# Side-chain changes in a minibinder against a YceI family protein

The target is a YceI family protein from Actinomycetota.

Target sequence: MSAFPADLTGTWTIDEGHSTVGFAVKHAVVATTRGKFTSYSGGATIDAESPESSSIWVEIDAASVDTGNEQRDGHLKSADFWNAEENPKITYKSTSVKVAGDEVVTTGDLTIGGKTNSVDITWEFGGVAKDPWGNVKAGFEGTATINRSDWGITWNAALETGGFLIADKVKLVLEIEAGKQA

Starting minibinder sequence: SMENEIKEEIIDKLYEMIIILTQMLRKVENSPDPNSPESRARIEFLKEMIKILLRMIDMLIKEMQQ

Co-folded model of the target and the binder:
């Protein structure tokens, strides 16, 4: 699909109840820890005829991390990781948008633990639909890979045979449903 | 496999124990007198417990890679 449907043009708000803002990181070499944030907001201004002029933003409550393990969640919020007490928000704000074939890539400023780095998110557009009440909804899936050490988040433990307990690479996985504003 | 899924679950629990011990270690390090003989002994004990748990994780990783 080389063009976006015209009804994508507009201002959009993330539907927190039908979206997932998630991450995955390997630990103990072979296992994967998966988590999500349960409190966030975000939106987009999209121009389907000039997609590169579009913008997106996300603001995440850093304390809302949920890995299904209360002890891990507490550790992630501590100064060993993103120190949610001192840095209550994780934010992403796009600085450019590129379209390459069927892919949309946003480049944007990702702030975690008070440090900011530019990150590309690759998006797949899932479609636009109108519900029975006339509300216009759109679906997007975003992925990125980051190195947490770029944000100074380096806590780890060395394994006796070499290697480390927690990988540096973190996969970001965003499954977004957004509603169009009138 | 189910056998590796059980080993992964054990690794998750060992990691949880390491997290708990790490938080305890941080509390002693942030106490009013972290260099007292009592505090130093607590720190050393916690570090040794973490080492044991890391060794257990390492053994499980080796078993899963066979």
């Amino acid at each position: 699909m080389s063009a976006f449907p015209a009804d994508l043009t507009g201002t959009w708000t993330i539907d927190e109840g039908h979206s997932t803002v998630g991450f995955a990181v390997k630990h103990a070499v072979v296992a994967t820890t998966r988590g999500k944030f349960t409190s966030y907001s975000g939106g987009a201004t999209i121009d389907a005829e000039s997609p590169e002029s579009s913008s997106i933003w996300v603001e995440i409550d850093a304390a809302s991390v949920d890995t299904g393990n209360e002890q891990r969640d507490g550790h992630l919020k501590s100064a060993d990781f993103w120190n949610a007490e001192e840095n209550p928000k994780i934010t992403y704000k796009s600085t450019s948008v590129k379209v390459a074939g069927d892919e949309v890539v946003t480049t944007g400023d990702l702030t975690i633990g008070g440090k900011t780095n530019s990150v590309d998110i690759t998006w797949e557009f899932g479609g636009v639909a109108k519900d029975p009440w006339g509300n216009v909804k759109a679906g997007f899936e975003g992925t990125a890979t980051i190195n947490r050490s770029d944000w100074g988040i380096t806590w780890n433990a060395a394994l006796e045979t070499g290697g480390f307990l927690i990988a540096d690479k973190v996969k970001l996985v965003l499954e977004i449903e957004a509603g169009k504003q009138a | 496999s189910m056998e590796n899924e059980i080993k992964e679950e054990i690794i998750d629990k060992l990691y949880e124990m390491i997290i708990i011990l790490t938080q305890m270690l941080r509390k002693v390090e942030n106490s009013p007198d972290p260099n007292s003989p009592e505090s130093r002994a607590r720190i050393e004990f916690l570090k040794e417990m973490i080492k044991i748990l890391l060794r257990m994780i390492d053994m499980l990783i080796k078993e899963m890679q066979q």

All structures and binding effects described here are computed predictions, and none is an experimental finding.

## Glu16Ile

Does binding survive the binder change Glu16Ile intact? Yes, and it is predicted to improve. On the binder's first helix, Glu16 lies against the target's Gln71, whereas isoleucine meets the target's Asn69 and Arg72. A branched hydrocarbon may suit the nonpolar parts of those side chains, enough to offset binder Ile57 losing contact with target Leu165. This candidate becomes the template, the best design so far, on which further changes are made.

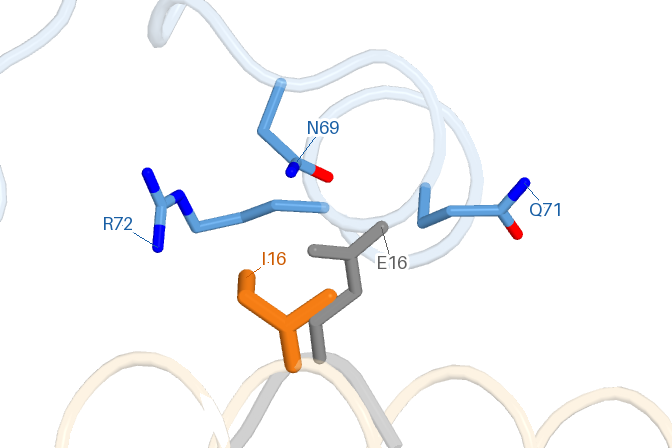
Glu16Ile, with the old side chain in gray, the new one in orange, and target Asn69, Gln71 and Arg72 in blue. These views use one predicted model apiece and draw its polar contacts as dashes; the text goes by what most predictions agree on, which may be fewer bonds.

## Lys62Arg

In which direction does Lys62Arg push binding? Nowhere; the prediction stays about level. Both long, positive side chains rest on the target's Thr161 from the binder's second helix, so the swap seems to offer nothing new. The template keeps Lys62.

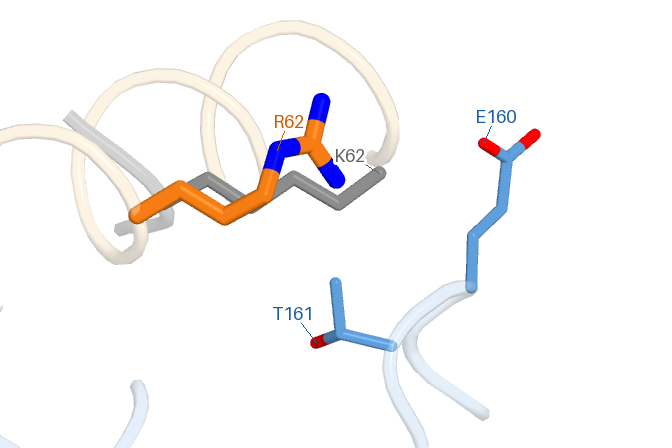
Lys62Arg beside target Glu160 and Thr161.

## Asp58Ser

Could Asp58Ser strengthen the binder's hold on the target? Yes, it is expected to boost binding. Asp58, on the second helix, hydrogen-bonds to the target loop at Glu160 and Thr161, but puts its negative charge near that of Glu160. Serine keeps a hydrogen bond to the Glu160 backbone and still touches Thr161. Relief from repulsion probably outweighs the lost hydrogen bonding to Thr161 and the loosened contact of binder Lys62. Ser58 joins the template.

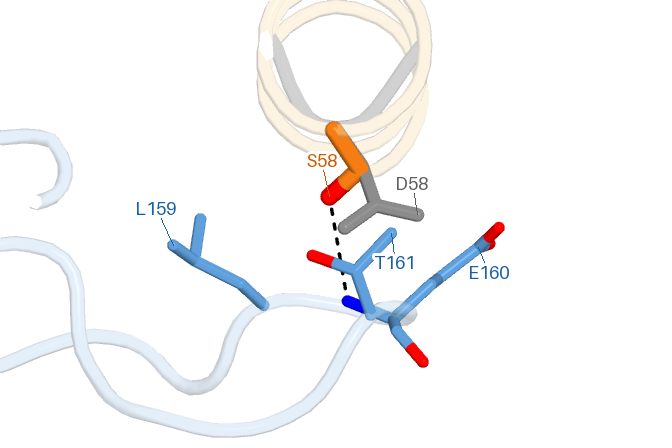
Asp58Ser with target Leu159, Glu160 and Thr161.

## Ser58Leu

Does Ser58Leu reduce the binder's affinity for the target? Yes, predicted affinity falls sharply. Leucine lies against the target's Leu159 and Glu160, but its side chain cannot make serine's hydrogen bond to the backbone. Greasy bulk appears to be a poor substitute for that bond, and Ser58 stays.

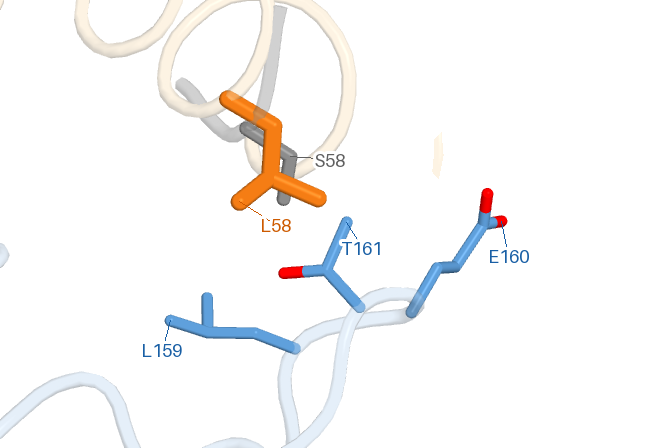
Ser58Leu alongside target Leu159, Glu160 and Thr161.

## Ile18Thr

Does binding come through Ile18Thr intact? No, it weakens in the model. Ile18, on the first helix, leans on the target's Leu165, while the smaller, more polar threonine finds no lasting contact. The loss of hydrophobic packing is the likely cost. The template retains Ile18.

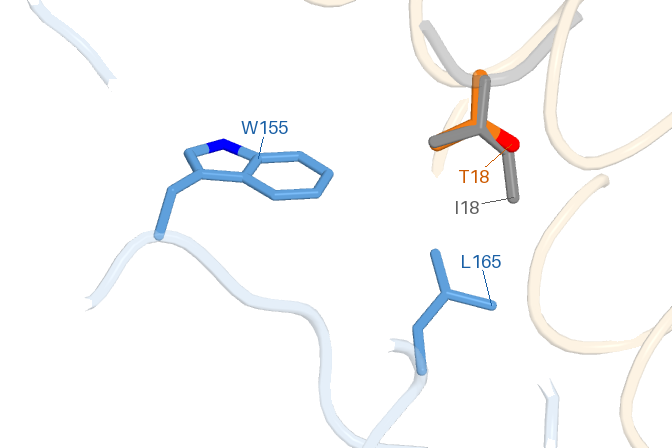
Ile18Thr with target Trp155 and Leu165.

## Tyr15Asn

Which way does Tyr15Asn move binding? Downward, by prediction. From the first helix, the tyrosine spreads across the target's His27, Leu165 and Ile166. Asparagine only grazes target His27, Arg72 and Leu165, and seems too short to replace the ring's packing with any firm interaction. The change is dropped.

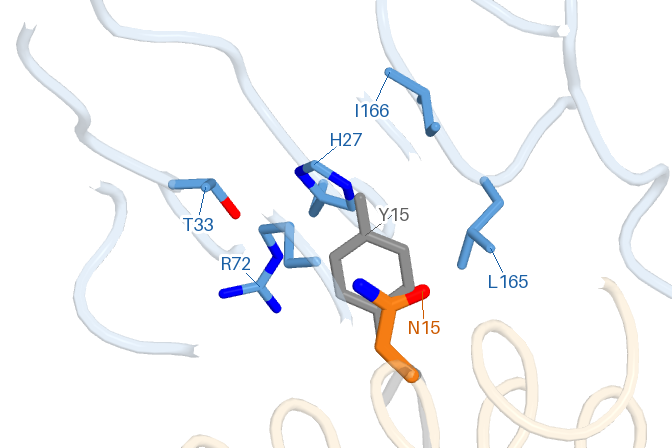
Tyr15Asn among target His27, Arg72, Leu165 and Ile166.

## Leu54Tyr

Could Leu54Tyr boost binding to the target? No, the predicted result is far worse. Leu54, on the second helix, sits against the target's Ala157. With tyrosine there is no reliably modelled arrangement, so new contacts cannot explain the result, though the ring may simply be too large. Leu54 remains.

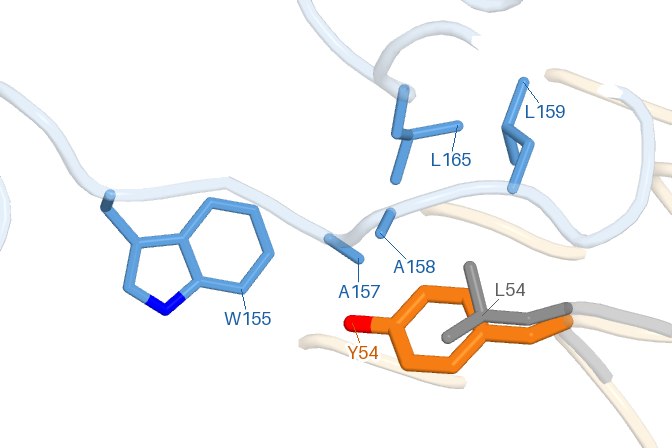
Leu54Tyr with target Trp155, Ala157, Ala158, Leu159 and Leu165.

## Ile16Leu/Met64Ile

Does Ile16Leu/Met64Ile lower the binder's affinity? Yes, computed affinity decreases. Leu16 meets the same target residues as Ile16, Asn69 and Arg72. Near the end of the second helix, Met64 rests on the target's Val30, which the shorter isoleucine hardly reaches. That loss could explain the decline, despite a hydrogen bond gained between binder Asp12 and target His27, but the effects of the two changes cannot be separated. Neither is kept.

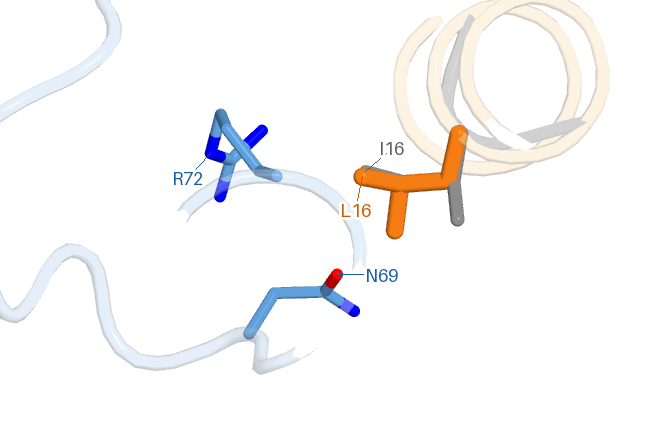
Ile16Leu beside target Asn69 and Arg72.

## Ile11Leu/Lys62Arg

Does binding survive Ile11Leu/Lys62Arg intact? Yes, it is predicted to stay about the same. Leu11 settles against the target's Ala28, which Ile11 only brushes, and binder Asp12 gains contact with target His27. Binder position 62 now skims target Thr161 with either side chain. Added contact evidently need not bring a predicted gain, and the template is unchanged.

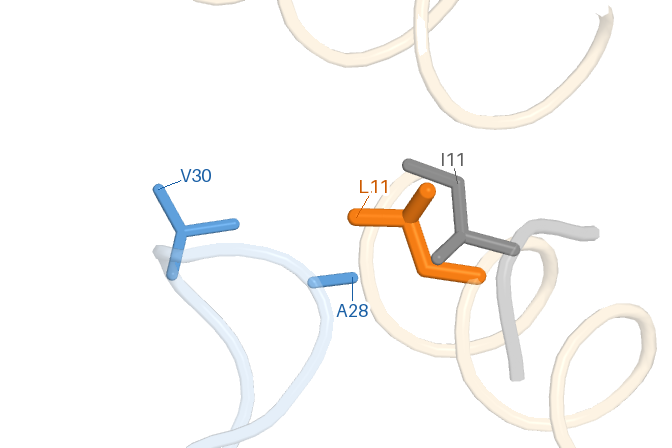
Ile11Leu with target Ala28 and Val30.

## Tyr15Glu

In which direction does Tyr15Glu push binding? Upward, in the model. Glutamate gives up tyrosine's contact with the target's Ile166 but still lies along His27 and Leu165. It adds a hydrogen bond to target His27 and a salt bridge to target Arg72, while binder Ile57 regains target Leu165. Unlike asparagine, glutamate seems to have both the reach to pack here and the charge to pair with arginine. Glu15 enters the template.

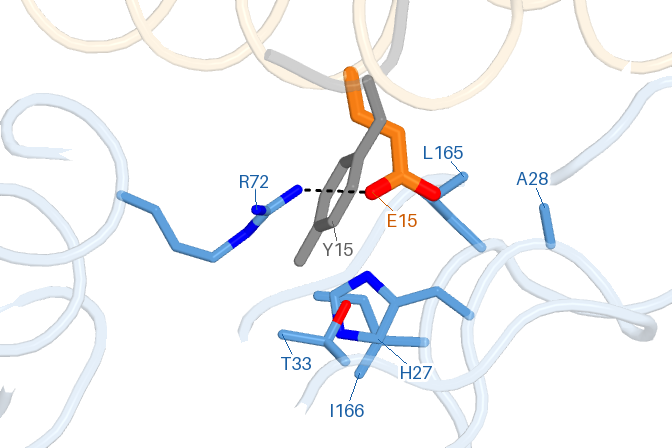
Tyr15Glu among target His27, Arg72, Leu165 and Ile166.

## Ile20His

Could Ile20His tighten the binder's grip? No, it is expected to reduce binding. Ile20, on the first helix, sits against the target's Gln71, which histidine scarcely touches. The flat, polar ring presumably fits less well, and a new contact between binder Gln23 and target His75 does not make up the difference. Ile20 stays.

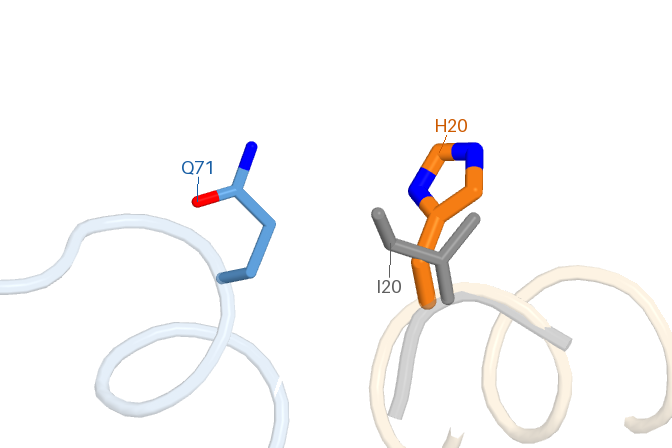
Ile20His beside target Gln71.

## Ile18Phe

Does Ile18Phe reduce affinity for the target? Yes, modelled affinity drops steeply. In the current template Ile18 only brushes the target's Trp155, while phenylalanine presses on Trp155, Ala157 and Leu165. However, binder Ile19 loses its contact with target Gln71, and binder Thr22 its contact with Trp155. The ring may wedge the first helix away from the surface. Together with the threonine result, this suggests a site for a medium-sized hydrophobic residue, and Ile18 is retained.

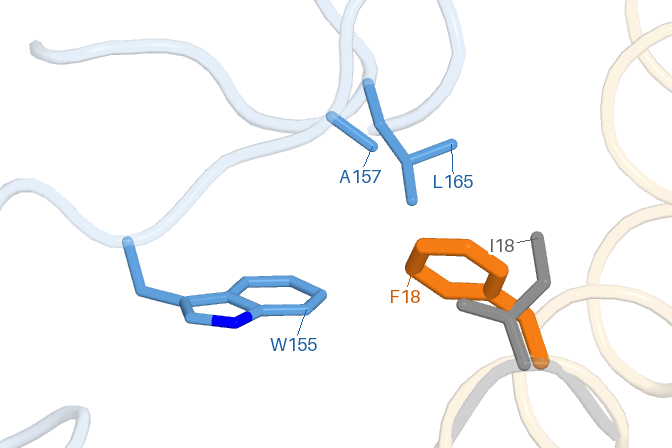
Ile18Phe with target Trp155, Ala157 and Leu165.

## Ser58Arg

Does binding withstand Ser58Arg? No, it is predicted to weaken greatly. A positive charge might look attractive near the target's Glu160, yet arginine makes only glancing contact with Glu160 and Thr161. Serine's hydrogen bond to the backbone disappears, and binder Arg55 stops packing against Glu160. As with leucine, a large side chain appears unable to sit properly at this loop. The template keeps Ser58.

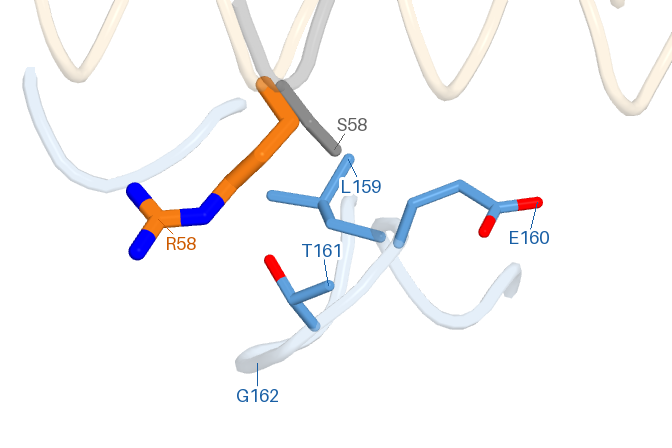
Ser58Arg with target Leu159, Glu160, Thr161 and Gly162.

## Asp12Asn/Glu15Leu

Which way does Asp12Asn/Glu15Leu shift binding? Downward, according to the prediction. In the template, both acidic residues on the first helix form salt bridges with the target's Arg72. Asn12 offers it a neutral hydrogen bond instead. Leu15 still touches target His27 and Leu165 but loses glutamate's polar bonds, while binder Gln23 gains contact with target His75. Removing the charges around Arg72 is the probable cause, although each change's share is unknown. Both are discarded.

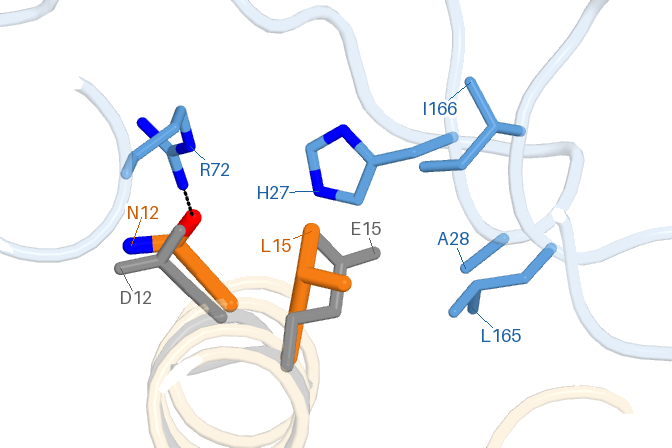
Asp12Asn/Glu15Leu among target His27, Ala28, Arg72, Leu165 and Ile166.

## Gln23Met/Gln65Leu

Could Gln23Met/Gln65Leu boost the binder's hold on the target? Yes, computed binding improves. Gln23, on the first helix, only skims the target's His75, Ser78 and Asp80, whereas methionine settles onto His75 and Ser78. On the second helix, Gln65 grazes target Val29, whereas leucine rests on target Val30. Binder Ser58 also gains packing against target Glu160. Trading loosely engaged amides for nonpolar packing plausibly helps, but neither change can be credited alone. Both are carried forward.

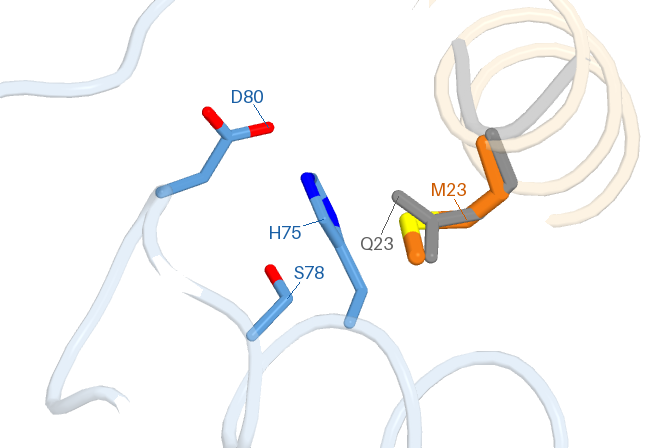
Gln23Met with target His75, Ser78 and Asp80.

## Leu54Ala

Does Leu54Ala cost the binder affinity? Yes, predicted affinity decreases. Alanine loses leucine's contact with the target's Ala157 and only brushes Ala158 and Leu159. Binder Ser58 and Ile61 also lose packing against target Glu160 and Val29, respectively, though binder Ile18 gains it against target Trp155. Alanine seems too small for a space where tyrosine may be too large, so Leu54 stays.

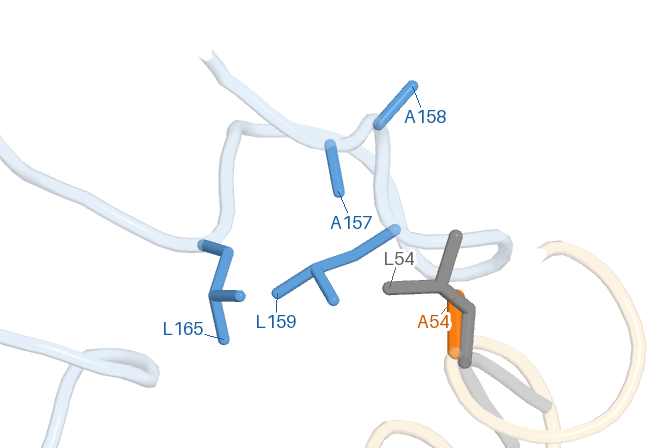
Leu54Ala with target Ala157, Ala158, Leu159 and Leu165.

## Tyr15Glu/Glu16Ile/Gln23Met/Asp58Ser/Gln65Leu

The best candidate overall carries these five changes. It is predicted to bind far better than the starting design, and its interface is modelled with confidence.

Final sequence: SMENEIKEEIIDKLEIMIIILTMMLRKVENSPDPNSPESRARIEFLKEMIKILLRMISMLIKEMLQ

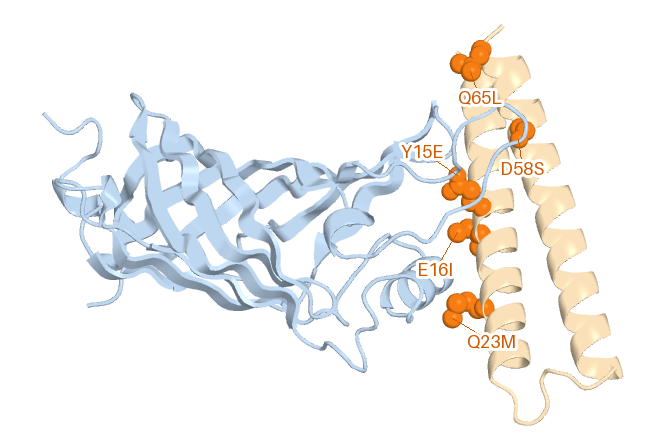
The whole final complex, with the target in pale blue, the binder in pale orange, and side chains that differ from the start as orange spheres.

## What this target wants from a binder

On the binder's first helix, the predictions favor acidic residues facing target Arg72: Asp12 and, with more direct support, Glu15, which also bonds to target His27. They favor nonpolar packing along the target's Asn69, Gln71, Arg72 and His75, supplied by binder Ile16, Ile20 and the unvaried Ile19, with medium-sized isoleucine at position 18.

On the second helix, they favor leucine at 54 against target Ala157, and a small, neutral hydrogen-bonding residue at 58 for the target's Glu160 backbone. Binder Ile61, Met64 and Leu65 cover the nonpolar target stretch from Ala28 to Val30, although Leu65 is supported only jointly with Met23. Salt bridges from binder Arg26 to target Asp80 and from binder Arg55 to target Glu160 appear in the model, but their worth is untested.

The predictions argue against bulk or negative charge at binder position 58, aromatic rings or smaller residues at 18 and 54, a short amide at 15, histidine at 20, and neutralizing the acidic pair that faces target Arg72.